Antibody variants against the VPS28 C-terminal domain

The target is the C-terminal domain of Arabidopsis thaliana vacuolar protein sorting-associated protein 28 homolog 2 (VPS28).

Target sequence: SNSASIVAECVQNFITSMDSLKLNMVAVDQVYPLLSDLSASLNKLSILPPDFEGKTKMKEWLSRLSKMGAADELTEQQSRQLHFDLESSYNSFMAAL

Starting antibody Fv, numbered sequentially along each chain: VH: QVQLVESGGGVVRPGRSLRLSCAASGFTFSKHGMNWVRQAPGKGLEWVAYILRKGGLQYYRDSVKGRFTISRDDSKNTLYLQMNSLRTEDTAVYYCARMNELRPSSGYYTSAMDVWGLGTTVTVSS VL: DIVMTQSPLSLSVTPGEPASISCRSSQSLLPSRRRTYLDWYLQKPGHSPQLLIYLLSNRFSGVPDRFSGSGSGTEYTLKISRVEAEDVGVYYCMQRVGRSYTFGQGTKLEIK

Predicted complex (target, then binder):
Amino acid sequence: SNSASIVAECVQNFITSMDSLKLNMVAVDQVYPLLSDLSASLNKLSILPPDFEGKTKMKEWLSRLSKMGAADELTEQQSRQLHFDLESSYNSFMAAL
Amino acid sequence: QVQLVESGGGVVRPGRSLRLSCAASGFTFSKHGMNWVRQAPGKGLEWVAYILRKGGLQYYRDSVKGRFTISRDDSKNTLYLQMNSLRTEDTAVYYCARMNELRPSSGYYTSAMDVWGLGTTVTVSS
Amino acid sequence: DIVMTQSPLSLSVTPGEPASISCRSSQSLLPSRRRTYLDWYLQKPGHSPQLLIYLLSNRFSGVPDRFSGSGSGTEYTLKISRVEAEDVGVYYCMQRVGRSYTFGQGTKLEIK
Repeated sequence: SNSASIVAECVQNFITSMDSLKLNMVAVDQVYPLLSDLSASLNKLSILPPDFEGKTKMKEWLSRLSKMGAADELTEQQSRQLHFDLESSYNSFMAAL
Repeated sequence: QVQLVESGGGVVRPGRSLRLSCAASGFTFSKHGMNWVRQAPGKGLEWVAYILRKGGLQYYRDSVKGRFTISRDDSKNTLYLQMNSLRTEDTAVYYCARMNELRPSSGYYTSAMDVWGLGTTVTVSS
Repeated sequence: DIVMTQSPLSLSVTPGEPASISCRSSQSLLPSRRRTYLDWYLQKPGHSPQLLIYLLSNRFSGVPDRFSGSGSGTEYTLKISRVEAEDVGVYYCMQRVGRSYTFGQGTKLEIK
């Protein structure tokens, strides 16, 4: 079935996003596609409720980033908050499996 | 070989439309943001539009907002520029250019326009 | 938009001699935290542009080490330590900060 591969896709997207922030990839044109991929993969997974924390948080970040220029960078505070939101969402994701 | 080939240029009257295409080969198109840059005869370079990888966001120079639409079809490895309400000042050679991830030794990730096409000519005249 | 102003607009250099091209921005290109989003391109006669320097001072792959970029604040410089015949063309600086990118007007380099 596709469920196992969708879970693997979600895990890969979470890890890639968190690792990229650790490498100081903080420009909108680097971050937006990562969070968009993560959001899309989470939406494929039917066992997650529509209001799953990760879906909500990533939509909020995508909305914020869409108002910025492509080369604009997250501030240190924003980068730390995004990292926290990703880790929190990842923990919730793993608990929901 | 990494290659970008533009097409769709031509001679049109003001107020008309053209659609430019840029065929990409030799690399994974969906992993790269893409630009259109133009150059009027005898003039310098002018950035026109940028689309993020996978097409999530688009950016335009002010003078083309509302008239031009940048888009991409990753399944066809093709970048597009729909140009409506063309003006004589849009006359130029139009280049497509790939944004690539370039890393300095410090570990930073960055993008710059590292691969350019040969250009396609758009002439808007009455 | 951020205006990029290049100086000189034309430069004639004896082979083997150094060349220096300045680029000034109407506002700082340094985001509050990180990098200077300034790149340099060369357009050789009859060719498409090619990348030389990205993020202020990083040489793109295959670019000779006689090319160097530097600067701070609103003032940036491309230096060629020893000009060769193959360096002929028009040099452009470009900023990638904010919502739109802008090029300088170009500096034409010729050999005496």

All structures and binding effects here are computed estimates, and none has been tested by experiment.

1. Problem: Would heavy p.Glu101Ile tighten or loosen the grip on the target? Solution: Tighten it slightly, the prediction says. In CDR-H3, heavy Glu101 has no lasting partner, whereas isoleucine grazes target Met25 and Gln30. A nonpolar side chain plausibly suits the neighborhood of methionine better than a charged one. Elsewhere, heavy Arg53 gains a salt bridge to target Asp37. This variant becomes the running best.

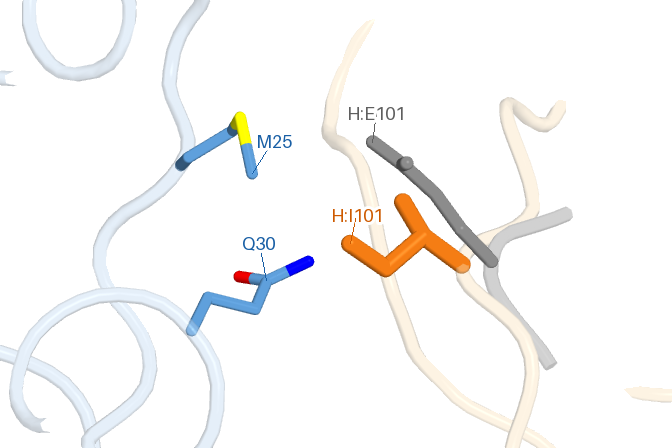
Heavy p.Glu101Ile, with the old side chain gray, the new one orange, and target Met25 and Gln30 blue. Only one of the repeated predictions is pictured each time, with dashes for its possible hydrogen bonds; the description keeps to bonds found in a majority of the models.

2. Problem: Classify binding after heavy p.Tyr108Ser + heavy p.Thr110Val as increased, decreased, or unchanged. Solution: Predicted binding is slightly increased. Heavy Ser108 rests against target Asn24, as tyrosine does, and adds a hydrogen bond to its backbone. Heavy Val110, like threonine, only brushes target Gln30. The added bond may help, but these CDR-H3 edits cannot be credited separately. Both enter the running best.

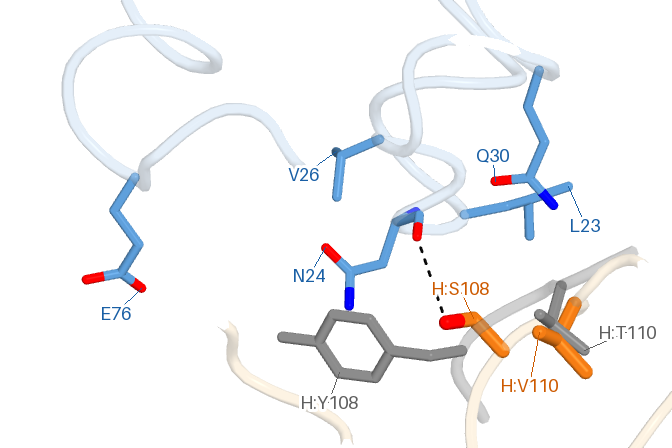
Heavy p.Tyr108Ser + heavy p.Thr110Val near target Asn24 and Gln30.

3. Problem: May I ask whether light p.Arg33Glu + light p.Gly98His is bad news for binding? Solution: Yes, the prediction is bad news. In CDR-L1, light Arg33 forms a salt bridge with target Asp72 and a hydrogen bond to the backbone of target Ala71. Glutamate loses both and lies against target Glu73, with its negative charge near that aspartate. Repulsion is a likely cause, though light His98, which finds no partner, may contribute. Neither edit is kept.

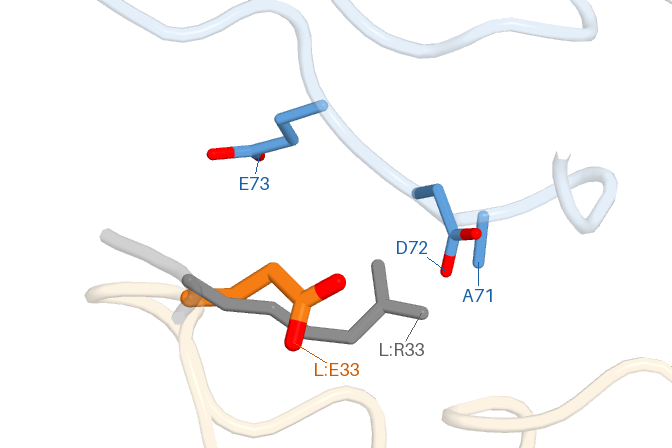
Light p.Arg33Glu beside target Ala71, Asp72 and Glu73.

4. Problem: Does the heavy p.Tyr109Leu + light p.Gly98Asn variant hold the target more tightly? Solution: Seemingly not; its modeled grip loosens. Heavy Leu109 still meets target Met25, but its backbone no longer hydrogen-bonds to target Gln30. Light position 98 remains without a steady contact. Leucine may seat the loop differently, although either edit could be responsible. The running best stands.

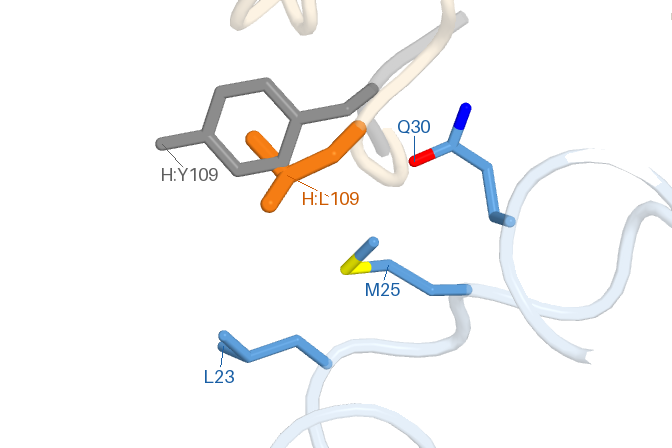
Heavy p.Tyr109Leu with target Leu23, Met25 and Gln30.

5. Problem: Choose one label for heavy p.Leu57Ala: beneficial, detrimental, or neutral. Solution: Detrimental, by a large predicted margin. Heavy Leu57 in CDR-H2 lies against Tyr32 and Ser66, both in target helices, and alanine reaches neither. Heavy Leu52 also loses touch with target Pro33. Since the edit comes alone, it suggests that nonpolar bulk here supports the surrounding interface. Leucine stays.

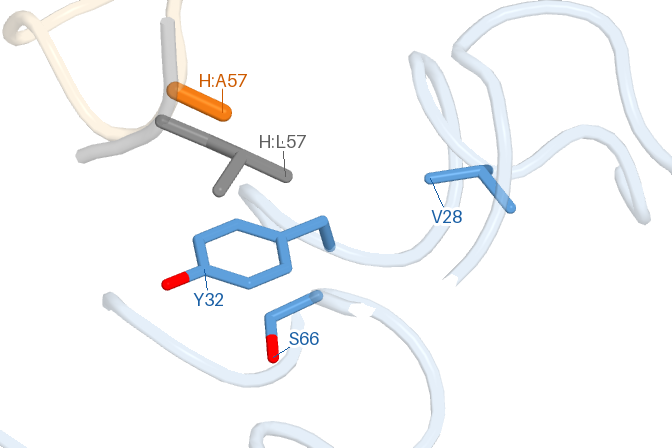
Heavy p.Leu57Ala facing target Val28, Tyr32 and Ser66.

6. Problem: Does light p.Arg96Tyr + light p.Arg99Gln strengthen or weaken the complex? Solution: It is predicted to do neither. In the running best, these CDR-L3 arginines hardly engage the target. Light Tyr96 settles against target Ala71, while light Gln99 meets target Gly69 and hydrogen-bonds to the backbone of target Met68. The added contacts bring no evident advantage, and the edits are dropped.

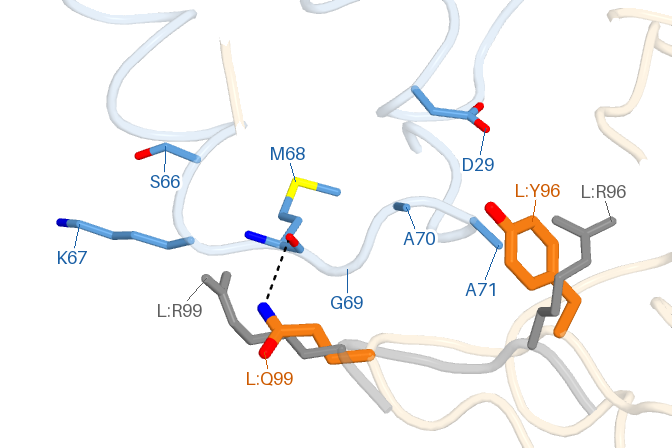
Light p.Arg96Tyr + light p.Arg99Gln near target Met68, Gly69 and Ala71.

7. Problem: Would heavy p.Ser108Ile + heavy p.Val110Ile tighten or loosen the grip? Solution: Neither, as modeled. Heavy Ile108 stays against target Asn24 but has no hydroxyl to bond with its backbone. Heavy position 110 still only skims target Gln30. The serine's hydrogen bond thus seems dispensable in this pairing. The running best is unchanged.

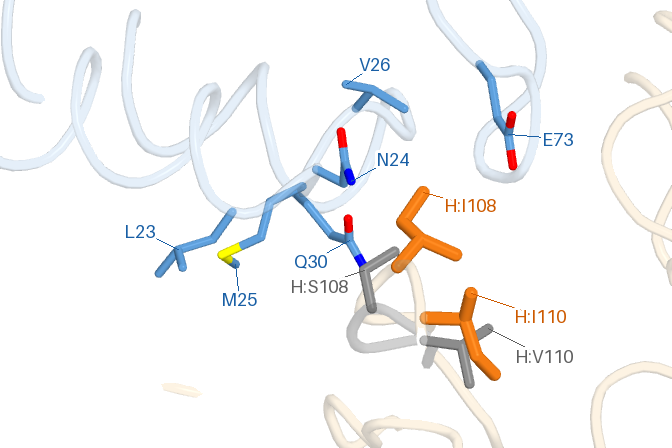
Heavy p.Ser108Ile + heavy p.Val110Ile with target Asn24, Met25 and Gln30.

8. Problem: Is binding increased, decreased, or unchanged by light p.Arg99His? Solution: Essentially unchanged, by prediction. Light Arg99 has no settled partner, whereas histidine rests against target Met68 and Gly69. As with glutamine, reaching this target loop from here appears to earn little. Arginine is retained.

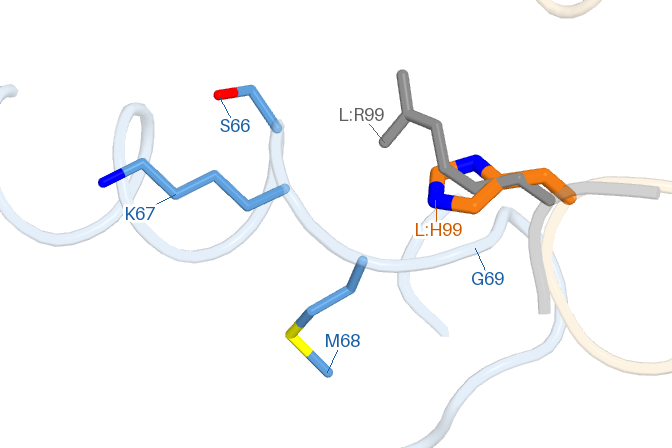
Light p.Arg99His alongside target Ser66 through Gly69.

9. Problem: Would you say that heavy p.Leu52Met is bad news for binding? Solution: No, the prediction is neither good nor bad. Heavy Leu52 covers target Asp29, Tyr32 and Pro33, and the longer methionine also reaches target Val28 and Ala70. Either nonpolar side chain seems adequate. Heavy Tyr109 loses its backbone bond to target Gln30 here too, which cautions against blaming that loss alone for variant 4. The edit is set aside.

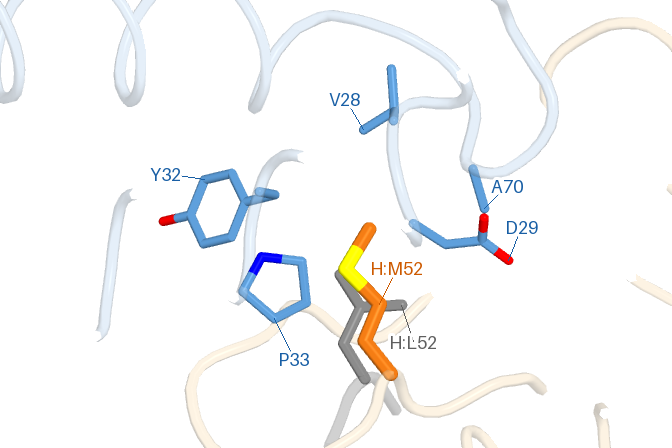
Heavy p.Leu52Met among target Val28, Asp29, Tyr32, Pro33 and Ala70.

10. Problem: Does the heavy p.Gly56Val + light p.Gly98Leu variant hold on more tightly? Solution: Seemingly not; its predicted grip stays similar. Heavy Gly56 scarcely reaches target Tyr32, while valine leans on that residue and on target Pro33 and Ser36. Light position 98 acquires a backbone hydrogen bond to target Asp72, but light Arg33 loses its salt bridge there. Gains and losses may cancel, and neither edit is adopted.

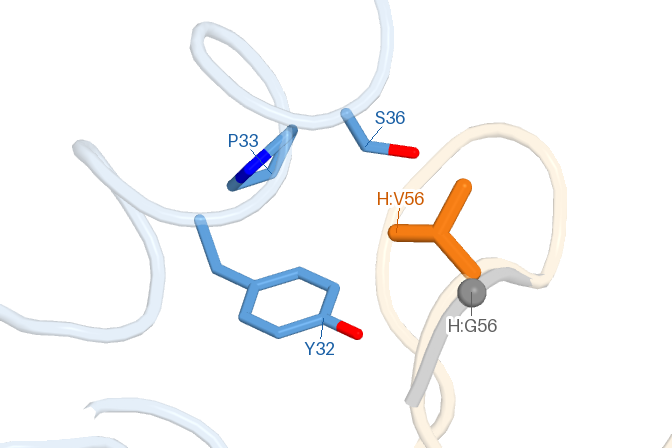
Heavy p.Gly56Val beside target Tyr32, Pro33 and Ser36.

11. Problem: Which label fits heavy p.Tyr109Ile + light p.Arg34Gly: beneficial, detrimental, or neutral? Solution: Neutral, as computed. Heavy Ile109 preserves the contact with target Met25 and the backbone bond to target Gln30, and also touches target Leu23. Light Gly34 gives up only a glancing contact with target Glu73. An aromatic ring therefore seems optional at heavy position 109. The running best carries on unedited.

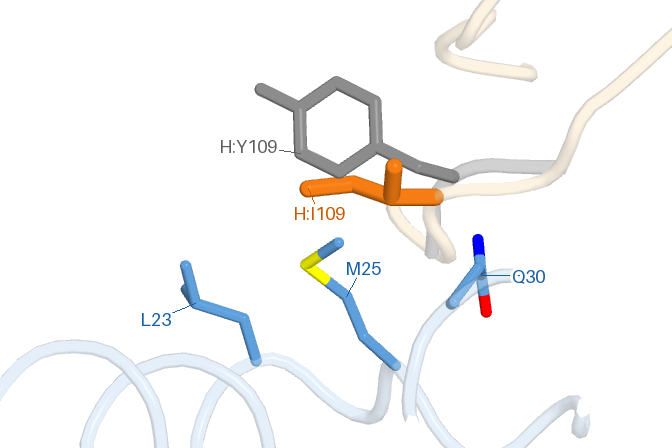
Heavy p.Tyr109Ile near target Leu23, Met25 and Gln30.

12. Problem: Does heavy p.Tyr50Asn strengthen or weaken the complex? Solution: It weakens the modeled complex. Heavy Tyr50 in CDR-H2 hydrogen-bonds to target Asp29 and lies against both it and target Ala70. Asparagine keeps only a faint touch on the alanine. Although it can donate hydrogen bonds, it is probably too short to replace a hydroxyl held out on a ring. Tyrosine stays.

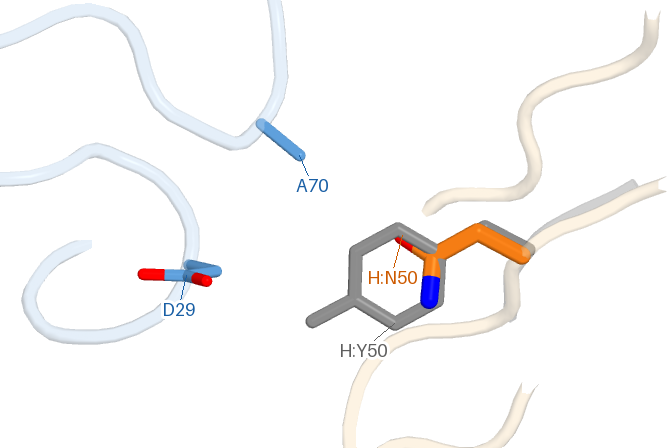
Heavy p.Tyr50Asn with target Asp29 and Ala70.

13. Problem: Would heavy p.Arg53Tyr + light p.Leu29Phe tighten or loosen the grip? Solution: Probably loosen it, though the prediction is uncertain. Heavy Tyr53 keeps arginine's contact with target Pro33 but, being uncharged, forfeits the salt bridge to target Asp37. That loss is a plausible cause. Light position 29 has no regular target contact with either side chain, yet could act indirectly. Both edits are left behind.

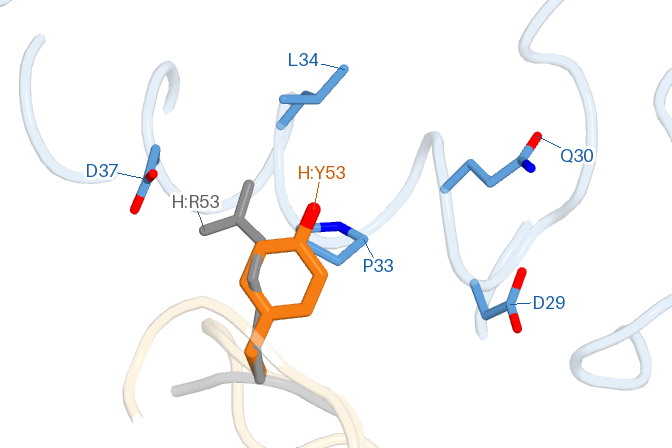
Heavy p.Arg53Tyr facing target Pro33, Leu34 and Asp37.

14. Problem: Classify binding after heavy p.Lys54Ser + light p.Pro31Thr as increased, decreased, or unchanged. Solution: Increased, according to the prediction. Heavy Ser54 surrenders lysine's salt bridge to target Asp37 and merely grazes target Pro33 and Ser36. In CDR-L1, where light Pro31 has no partner, threonine nestles against target Glu73 and hydrogen-bonds to it. Light Arg33 trades its salt bridge with target Asp72 for contacts with target Val26 and the backbone of target Leu74. A better-seated light loop may explain the gain, while heavy Arg53 still pairs with target Asp37, but neither edit is tested alone. Both join the running best.

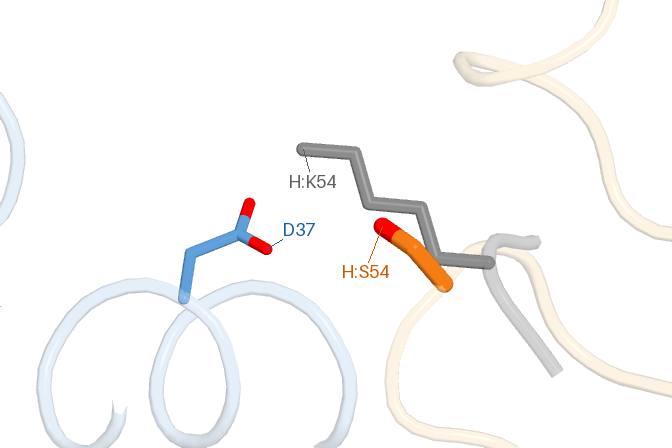
Heavy p.Lys54Ser beside target Asp37.

15. Problem: If you don't mind my asking, is heavy p.Ile101Glu + light p.Thr31Pro bad news for binding? Solution: Yes, predicted binding suffers. Restoring these starting residues removes the contact of heavy Ile101 with target Met25 and the hydrogen bond from light Thr31 to target Glu73. The antibody also shifts on the target. This fits a useful role for the lost contacts without separating their shares. The running best keeps isoleucine and threonine.

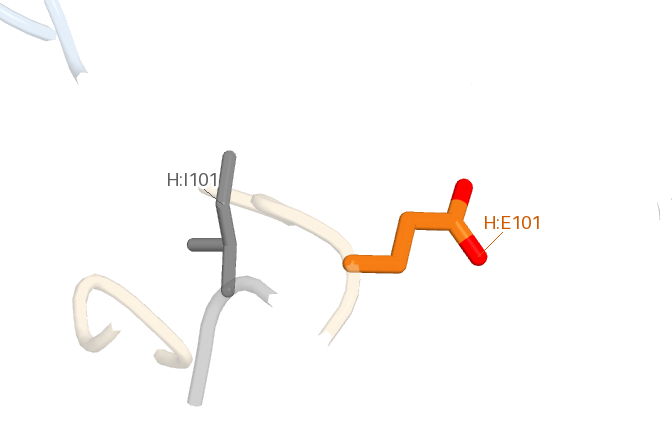
Heavy p.Ile101Glu, with the old binder laid onto the new pose and no target residue near enough to draw.

16. Problem: Does the heavy p.Ser111Asn + light p.Arg34Gly variant hold the target more tightly? Solution: Seemingly not; its computed grip is much the same. Heavy Ser111 in CDR-H3 hydrogen-bonds to target Asp29, and asparagine maintains that bond while adding some packing. Light position 34 has no stable contact before or after. One compact hydrogen-bond donor apparently substitutes for another. Neither edit is carried forward.

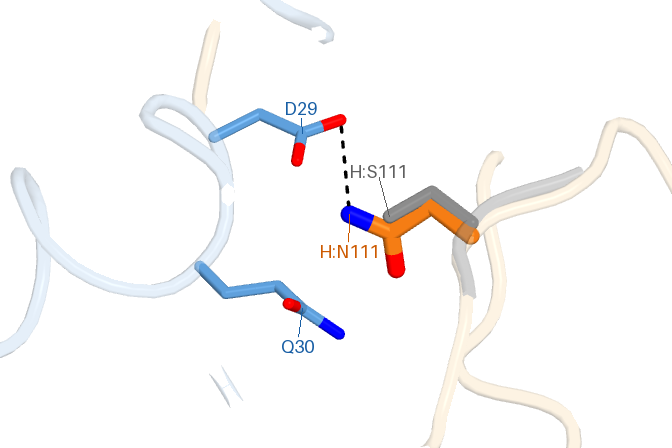
Heavy p.Ser111Asn near target Asp29 and Gln30.

17. Problem: Choose one label for heavy p.Ser111Tyr + light p.Thr31Asn: beneficial, detrimental, or neutral. Solution: Strongly detrimental, by prediction. Heavy Tyr111 presses against target Asp29 and Gln30 without making serine's hydrogen bond. Heavy Arg53 loses its salt bridge to target Asp37, and heavy Ile101 leaves target Met25. Because light Asn31 retains threonine's contacts with target Glu73, suspicion falls on the bulky tyrosine, though the pairing prevents proof. The running best stands.

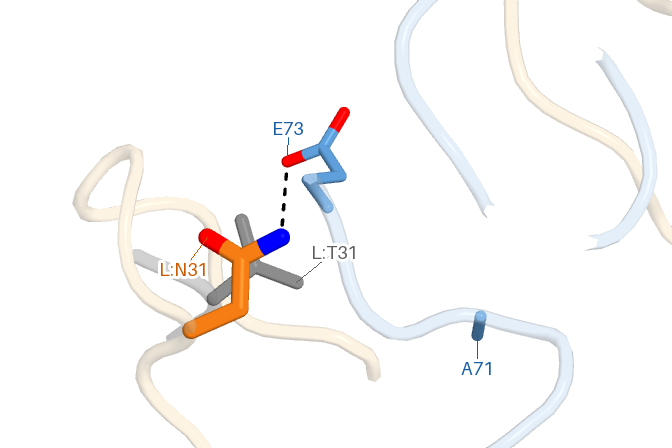
Light p.Thr31Asn with target Ala71 and Glu73.

18. Problem: Does light p.Arg33Met + light p.Tyr37Arg strengthen or weaken the complex? Solution: It is expected to weaken it. Light Met33 still lies across target Val26, Glu73 and Glu76, but lacks arginine's hydrogen bonds to target Asn24 and the backbones of target Leu74 and Thr75. Light Arg37 stays against target Ala71 and replaces tyrosine's hydrogen bond to target Glu73 with a salt bridge. The lost bonds may outweigh the new charge pair, or replacing tyrosine may carry its own cost. Neither edit is kept.

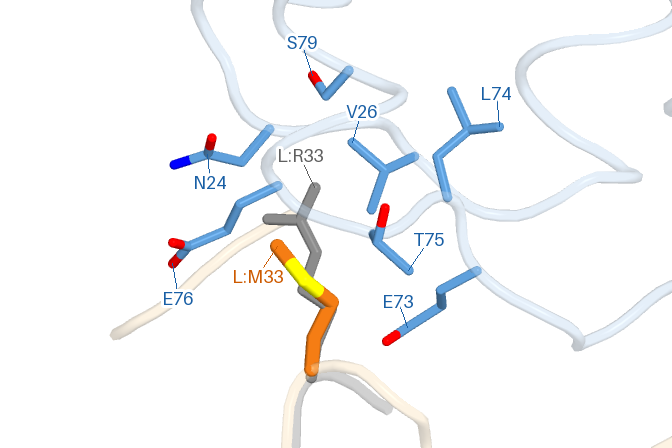
Light p.Arg33Met among target Asn24, Val26 and Glu73 through Glu76.

19. Problem: Would light p.Tyr101Ser tighten or loosen the grip? Solution: Neither, the modeling suggests. Light Tyr101 in CDR-L3 only skims target Ala70, and serine makes no lasting contact. The ring apparently contributes little to this interface. The edit is not adopted.

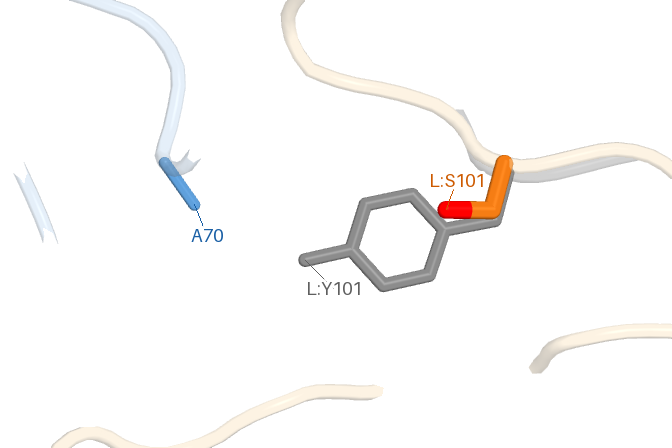
Light p.Tyr101Ser beside target Ala70.

The overall best is variant 14, which carries heavy p.Lys54Ser + heavy p.Glu101Ile + heavy p.Tyr108Ser + heavy p.Thr110Val + light p.Pro31Thr. Its interface is modeled with confidence, and it is predicted to bind far better than the starting antibody.

Its sequence: VH: QVQLVESGGGVVRPGRSLRLSCAASGFTFSKHGMNWVRQAPGKGLEWVAYILRSGGLQYYRDSVKGRFTISRDDSKNTLYLQMNSLRTEDTAVYYCARMNILRPSSGSYVSAMDVWGLGTTVTVSS VL: DIVMTQSPLSLSVTPGEPASISCRSSQSLLTSRRRTYLDWYLQKPGHSPQLLIYLLSNRFSGVPDRFSGSGSGTEYTLKISRVEAEDVGVYYCMQRVGRSYTFGQGTKLEIK

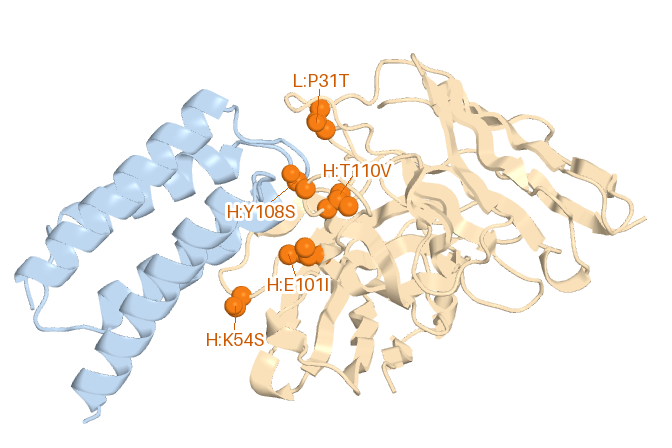
The whole final complex, with the target pale blue, the binder pale orange, and side chains that differ from the start as orange spheres.

What, then, does this target want from a binder? In CDR-H2, the predictions favor leucine at heavy 57 against target Tyr32 and Ser66, and tyrosine at heavy 50 reaching target Asp29. These preferences are the clearest, since single edits isolate them. Leucine or methionine suits heavy 52, and arginine at heavy 53 probably helps by pairing with target Asp37.

In CDR-H3, they favor isoleucine over glutamate at heavy 101 and accept tyrosine or isoleucine at heavy 109, both positions facing target Met25. Serine or asparagine at heavy 111 supplies a compact donor for target Asp29. In CDR-L1, paired edits point toward hydrogen-bond donors around the target's acidic loop: light Thr31 and Tyr37 for target Glu73, and light Arg33 for the adjoining backbone. Light Arg35 adds a salt bridge to that glutamate, though no variant tests it.

The predictions argue against shrinking heavy 57 or 50 and, less directly, against a bulky ring at heavy 111 or an acidic or nonpolar side chain at light 33. Extra contacts from heavy 56 or light 96, 98 and 99 bring no predicted gain in the variants tried.